Mutational analysis of a minibinder against a Pseudomonas aeruginosa VgrG/Pvc8 protein

The target is a contractile injection system protein of the VgrG/Pvc8 family from Pseudomonas aeruginosa, possibly a single domain of it.

Target sequence: HRQVYLGFDDQGHGVHGLVYRVAQGDSGRRLTRYQLSLAPHLAYLAHSSHQRIFQHKTVPQIVAQVLAGQGIHSDRFEFRLSGDYPEREYCVQFGESDLAFIQRLCAELGIHYHFQHSPEAHLLVFGDDQTVFAQMDQPTPDRPG

Starting minibinder: RLYLFAEPNDSLRELFNEPDLGIWTLNILYDHDRDRAEAIGTYTSPDGRRRRSEAFRLRIRED

Here is the predicted structure of the unmutated complex.
Amino acid sequence: HRQVYLGFDDQGHGVHGLVYRVAQGDSGRRLTRYQLSLAPHLAYLAHSSHQRIFQHKTVPQIVAQVLAGQGIHSDRFEFRLSGDYPEREYCVQFGESDLAFIQRLCAELGIHYHFQHSPEAHLLVFGDDQTVFAQMDQPTPDRPG
Amino acid sequence: RLYLFAEPNDSLRELFNEPDLGIWTLNILYDHDRDRAEAIGTYTSPDGRRRRSEAFRLRIRED
């Protein structure tokens, strides 16, 4: 997937994403039409699935492993969690996409996520604190991490 | 890597400040003589129920 950044102003606000679709339409000597679609990398995990078991791992560890297996490496996500999450002796992914699995595990524990965008990348940030949740209630394109 | 820089537009900022995993589609008309583009950007929510569009001008840079 190719990376795209769309900046909205001179103040560093914008959106970064991966190219979902690129189409080139009519092209003359002067004018060319393009269509491109982009989404966060996490959205693409809806198109992968696994039947597997995780043992003796916390939910953050399981989520990190699933993300890394789909190319979202540790420099592209962050856990900002206040709670203690015990190891699961047995955690099963079955009949669901990698995205659905991550979302289900997070929802079970009250873990939410959002994105922080820059021209270079978008960071996936997980949180469970009321302070982080309260900041997500605002449309804050320039919110620090 | 592709960089798109829109002319400052508060409505565009609102359009692309969605908190979910929707799709952003850009329909771009690029003018090779002027090295400039006009675009319609559309956000579509994951369930397809929220759809918002905005027209803007942009410049394209490729790294």
């Amino acid at each position: 997937h190719r990376q795209v950044y769309l900046g909205f102003d001179d103040q560093g606000h914008g959106v970064h994403g991966l190219v979902y679709r690129v189409a080139q339409g009519d092209s003359g000597r002067r004018l060319t039409r393009y269509q491109l679609s982009l989404a966060p990398h996490l959205a693409y995990l809806a198109h992968s699935s696994h039947q597997r078991i995780f043992q003796h791992k916390t939910v953050p560890q399981i989520v990190a492993q699933v993300l890394a297996g789909q190319g979202i490496h540790s420099d592209r996500f962050e856990f900002r969690l206040s709670g203690d999450y015990p190891e699961r002796e047995y955690c099963v992914q079955f009949g669901e996409s990698d995205l659905a699995f991550i979302q289900r595990l997070c929802a079970e524990l009250g873990i939410h996520y959002h994105f922080q965008h820059s021209p270079e990348a978008h960071l996936l940030v997980f949180g469970d604190d009321q302070t982080v949740f309260a900041q997500m209630d605002q449309p804050t394109p320039d919110r620090p991490g | 890597r592709l960089y798109l820089f829109a002319e400052p537009n508060d409505s565009l900022r609102e359009l692309f400040n969605e908190p979910d995993l929707g799709i952003w589609t850009l329909n771009i008309l690029y003018d090779h003589d002027r090295d400039r583009a006009e675009a319609i950007g559309t956000y579509t929510s994951p369930d397809g129920r929220r759809r918002r569009s905005e027209a803007f001008r942009l410049r394209i840079r490729e790294d």

All structures and binding outcomes described here are computed predictions, not measurements.

The first step introduces W24Y and I28M, which leave predicted binding essentially unaltered. Both positions lie on the binder's second strand and keep their backbone hydrogen bonds, to target Leu38 and Tyr34 respectively. Tyr24 rests against Leu38 as tryptophan did, while Met28 adds contacts with target Tyr34 and Leu36 to no evident benefit. The starting design remains the parent, the best design so far, on which the next step builds.

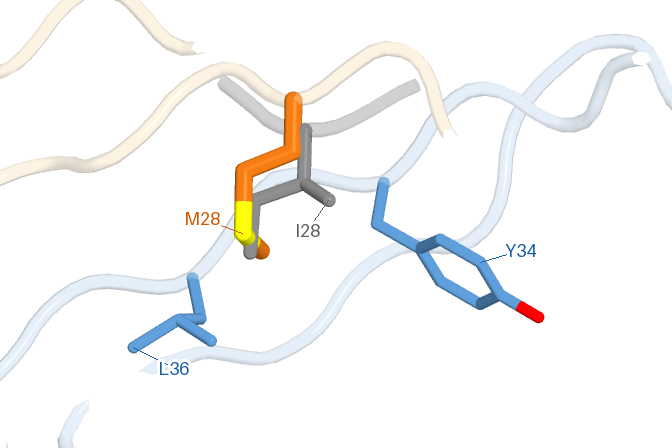
I28M beside target Tyr34 and Leu36, with the old side chain in gray, the new one in orange and target residues in blue. The close-ups each come from a single predicted structure, whose polar contacts are dashed; only those that persist from model to model count as bonds in the text.

The L26I and D33N variant appears to have higher predicted affinity than the parent. On the second strand, Ile26 keeps the contacts with target Leu36 and also reaches Leu38, while loop residue Asn33 lies against target Arg30 as aspartate did. A β-branched side chain suits a strand and may fit these leucines better, although neither mutation is tested alone. Both are carried forward.

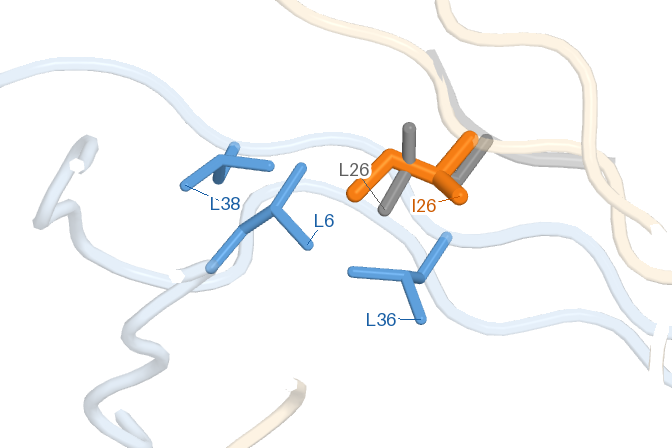
L26I with target Leu6, Leu36 and Leu38.

Computed affinity following F16M and R59Y turns out lower. In a binder loop, Met16 still touches target Phe8 but exchanges Val15 for His13. On the fifth strand, Tyr59 forfeits the salt bridge that arginine made with target Asp10. Either loss could be responsible, and the parent is retained.

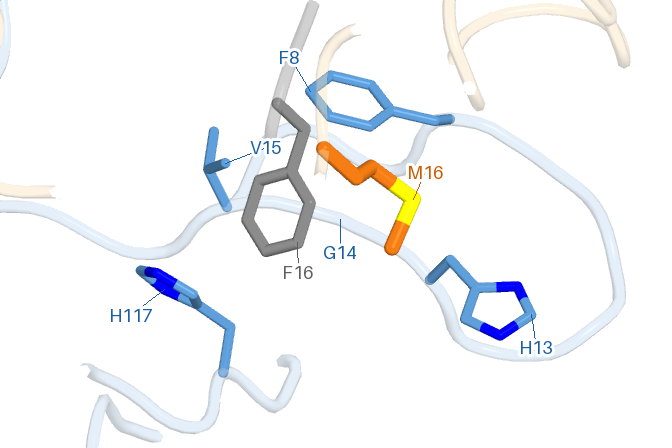
F16M with target Phe8, His13 and Val15.

With L4E and D31E, the modelled association deteriorates sharply. Leu4, on the binder's first strand, lies against target Leu6 and forms backbone hydrogen bonds with Tyr5 and Gly7. Glu4 loses all of these, plausibly because a charge is poorly accommodated on this nonpolar surface. Loop residue Glu31 also loses the salt bridge to target Arg30. Neither mutation is kept.

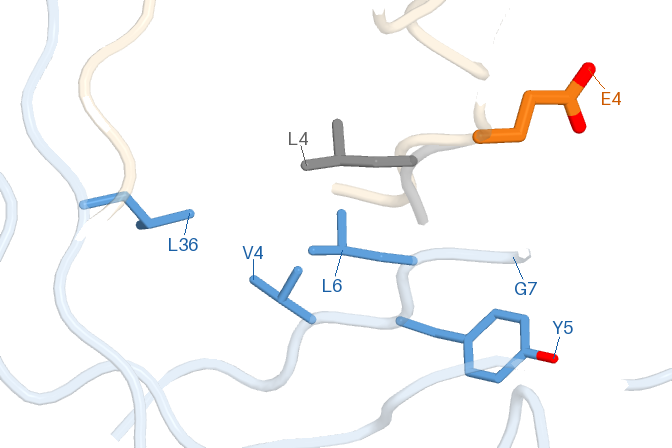
L4E with target Val4, Tyr5, Leu6 and Gly7.

The predictions for F16H and Y30A point to a gain in affinity. His16 preserves the ring contacts with target Phe8 and Val15. Ala30 maintains the second strand's backbone bond to target Thr32 and touches Tyr34, so a large side chain seems unnecessary there. Binder Trp24 gains contacts with target Leu6 and Phe8, while Ile26 loses Leu38. The credit cannot be apportioned, and this variant becomes the parent.

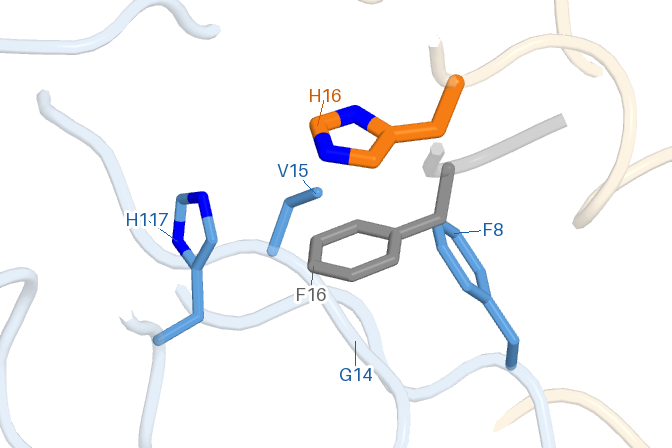
F16H with target Phe8, Val15 and His117.

Introduced into the new parent, L12R and D31E severely impair predicted binding. Leu12, in the binder's helix, covers target Phe8, whereas Arg12 finds no consistent partner. Glu31 again fails to reproduce the salt bridge between aspartate and target Arg30. Losing the nonpolar cover on Phe8 may explain part of the drop, and the pair is discarded.

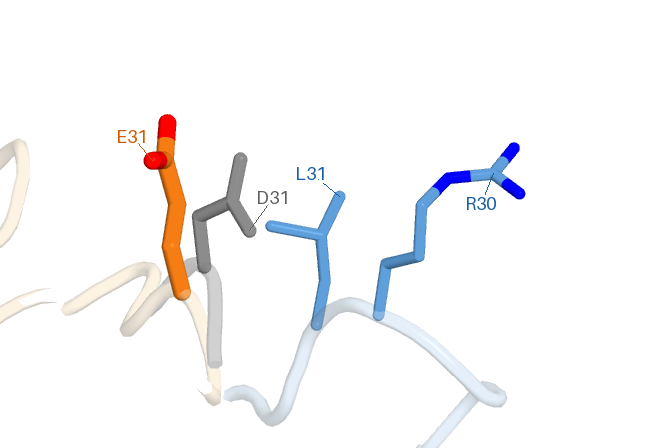
D31E with target Arg30 and Leu31.

For the L4F and H16L variant, the expected affinity is far below the parent's. Phe4 retains the contacts of leucine and adds target Leu36, while Leu16 still touches target Phe8 and Val15. The local contacts therefore do not explain the result, although binder Trp24 loses target Leu6, which might reflect crowding by the new ring. The parent stands.

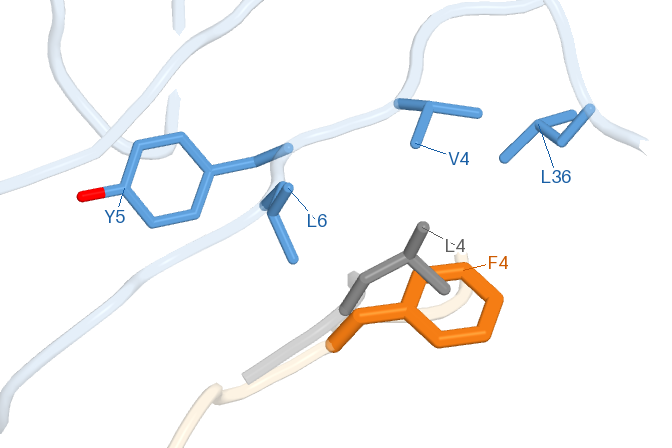
L4F with target Val4, Leu6 and Leu36.

After P19N and I28F, predicted affinity comes out higher. Loop residue Asn19 only grazes target Tyr113, against which proline rested, but its neighbor Glu18 gains a backbone hydrogen bond to target Phe115, perhaps because the loop is freer. Phe28 keeps the contacts of isoleucine with target Tyr34, now offering ring against ring. The gain comes despite the loss of the salt bridge from binder Asp31 to target Arg30. Both mutations enter the parent.

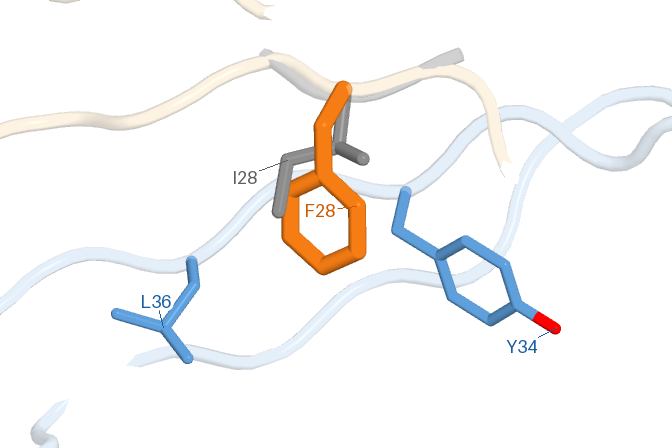
I28F with target Tyr34 and Leu36.

With G22M and A30I, the computed association weakens greatly. Loop residue Met22, like glycine, makes only marginal contact with target Leu38, Ala39 and Pro40, and Ile30 retains the contacts of alanine with target Thr32 and Tyr34. The cause is not evident at either site, although the loop may need a backbone conformation that favors glycine. Neither mutation is adopted.

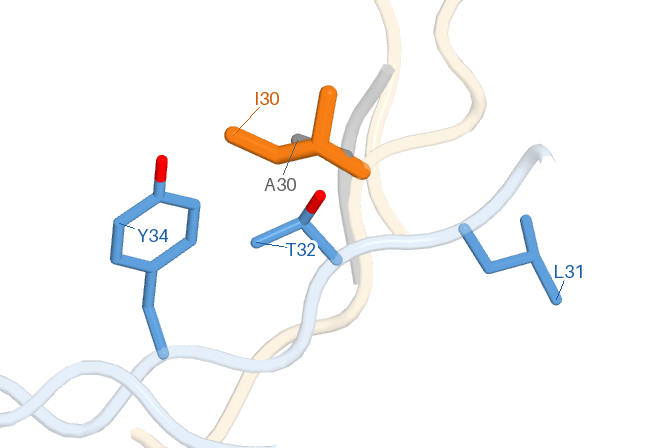
A30I with target Leu31, Thr32 and Tyr34.

The likely result of I26R and R34L is a large loss of affinity. The variant cannot be placed reliably on the target, so its contacts are unknown. In the parent, Ile26 touches target Leu6 and pairs with the backbone of Leu36, while loop residue Arg34 lies against target Tyr34. Forcing a charge among the target's leucines is a plausible cause, and the parent is kept.

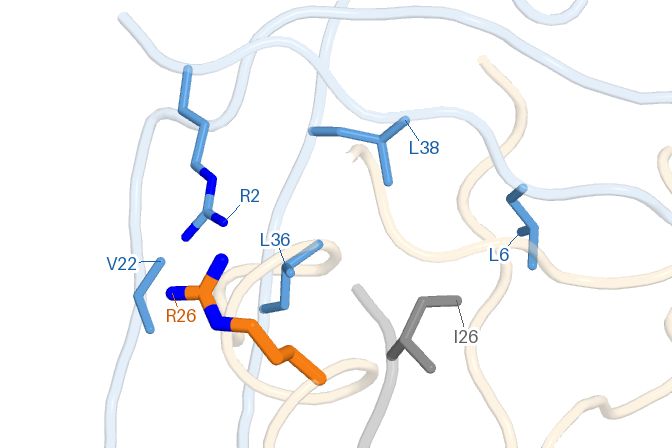
I26R, superimposed on the parent's pose, with target Leu6, Leu36 and Leu38.

Placed in the parent, L21G and E62I greatly reduce modelled binding. Loop residue Leu21 occupies a hydrophobic pocket formed by target Pro40, Leu42, Ala43, Leu99, Tyr113 and Phe115, which glycine leaves almost empty. On the fifth strand, Ile62 gives up the salt bridge from glutamate to target Arg2. Both losses probably contribute, and the variant is set aside.

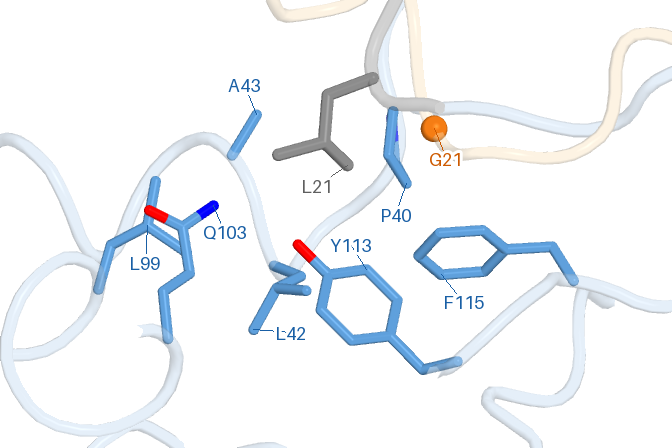
L21G with target Pro40, Leu42, Ala43, Leu99, Tyr113 and Phe115.

The L2Y and L4F variant seems, by prediction, to bind more weakly than the parent. The first strand keeps its backbone pairing, but Tyr2 leaves target Val4 to hydrogen-bond with Arg2. Phe4 again reaches target Leu36, and again without an overall gain, which suggests that leucine is the better fit. The parent is unchanged.

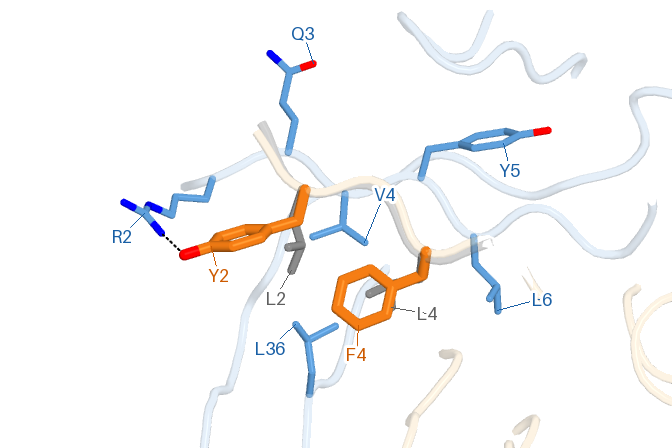
L2Y and L4F with target Arg2, Val4, Leu6 and Leu36.

Following F5W and E7F, computed affinity proves much lower. On the first strand, Trp5 touches target Gly7 instead of Tyr5, giving up an aromatic contact. Loop residue Phe7 is as peripheral to target Phe8 as glutamate was, and binder Pro8 loses target Asp9. These modest shifts hardly account for so large a drop. Neither mutation is retained.

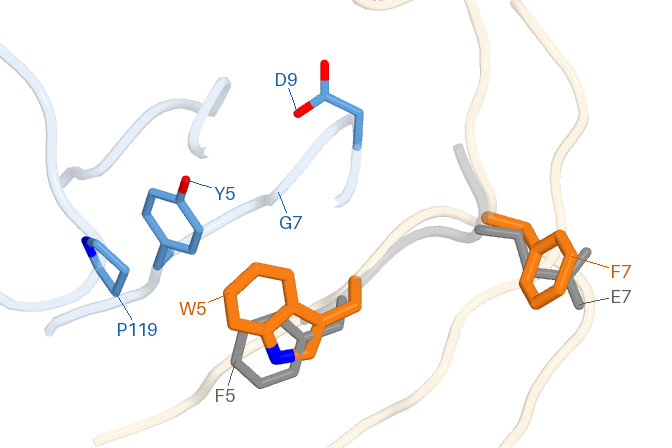
F5W and E7F with target Tyr5, Gly7 and Asp9.

With H16A and A30Y, the predicted association deteriorates. Ala16 still touches target Phe8 but no longer reaches Val15. Tyr30 restores the original residue and has the same partners as alanine, target Thr32 and Tyr34. The result agrees with the benefit of F16H and Y30A, but again cannot separate the positions. His16 and Ala30 remain.

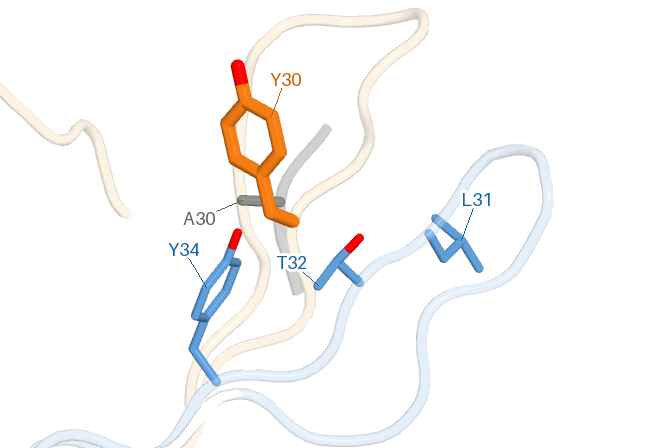
A30Y with target Leu31, Thr32 and Tyr34.

The modelling of N27L and E62R indicates a large fall in affinity. On the second strand, Asn27 hydrogen-bonds to target Gln35, whereas Leu27 cannot and instead touches Arg33. Arg62 replaces the salt bridge to target Arg2 with a like charge and scarcely contacts it. The loss of these polar pairings is a reasonable explanation, and the parent is preserved.

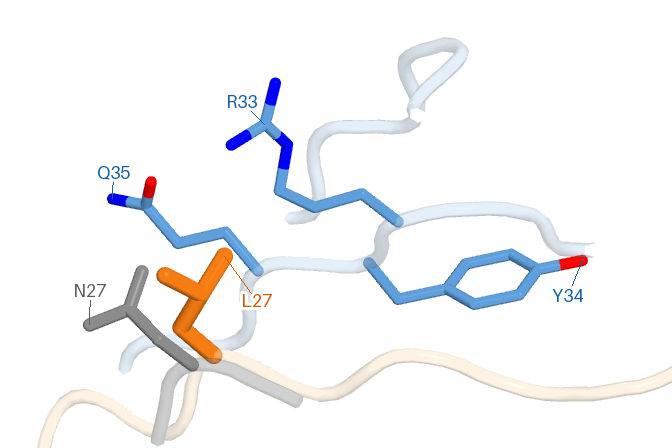
N27L with target Arg33, Tyr34 and Gln35.

Applied to the parent, L12A and D31T strongly impair predicted binding. Ala12 loses the helix contact with target Phe8, as Arg12 did. Thr31, like aspartate in this parent, only brushes target Arg30 and Leu31. Position 12 is thus the likelier cause, although it is never varied without position 31. These mutations are not kept.

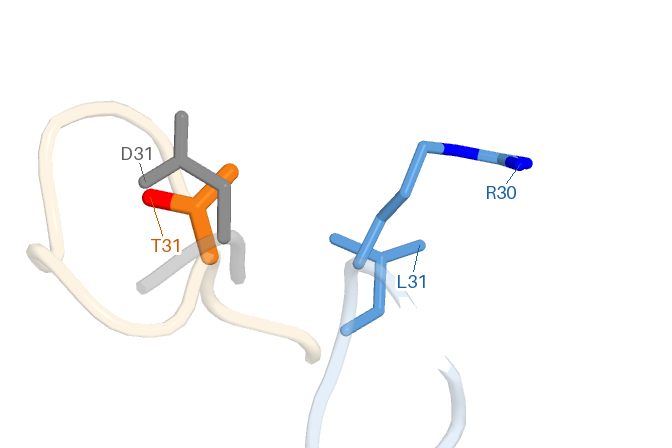
D31T with target Arg30 and Leu31.

The best design overall carries F16H, P19N, L26I, I28F, Y30A and D33N. It has a confidently modelled interface and is predicted to bind far better than the starting design.

Final sequence: RLYLFAEPNDSLRELHNENDLGIWTINFLADHNRDRAEAIGTYTSPDGRRRRSEAFRLRIRED

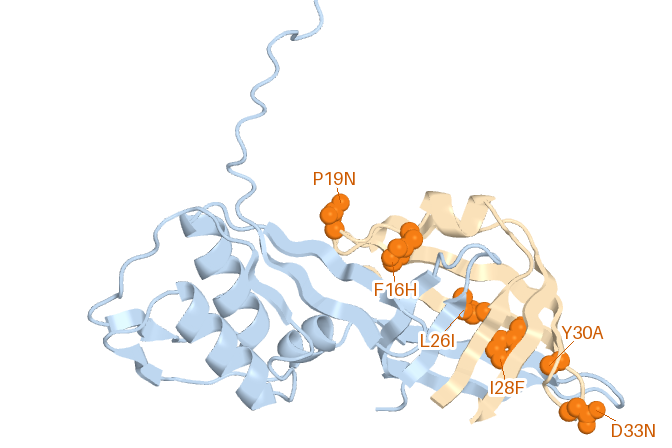
The final complex, with the target in pale blue, the binder in pale orange and the side chains that differ from the start as orange spheres.

The predictions favor a binder whose first strand pairs with the target from Gln3 to Gly7 and whose second pairs from Thr32 to Leu38. Because mutations are made in pairs, the individual preferences remain inferences. Target Val4 and Leu6 appear best served by aliphatic residues at binder positions 2, 4 and 26, and target Tyr5 by binder Phe5. Target Phe8 is covered by binder Leu12, His16 and Trp24, while binder Leu21 fills the pocket beside target Tyr113 and Phe115. Near target Tyr34, the favored combination is an aromatic ring at binder position 28 and a small residue at 30.

Among polar contacts, the predictions favor keeping binder Asn27 opposite target Gln35 and an acidic residue at 62 opposite target Arg2, whereas the salt bridge to target Arg30 seems dispensable. They disfavor charges at binder positions 4, 12 and 26, truncation at 12, 16 and 21, and added bulk at 2, 4, 5, 22 and 30, even where the larger side chain gains a contact.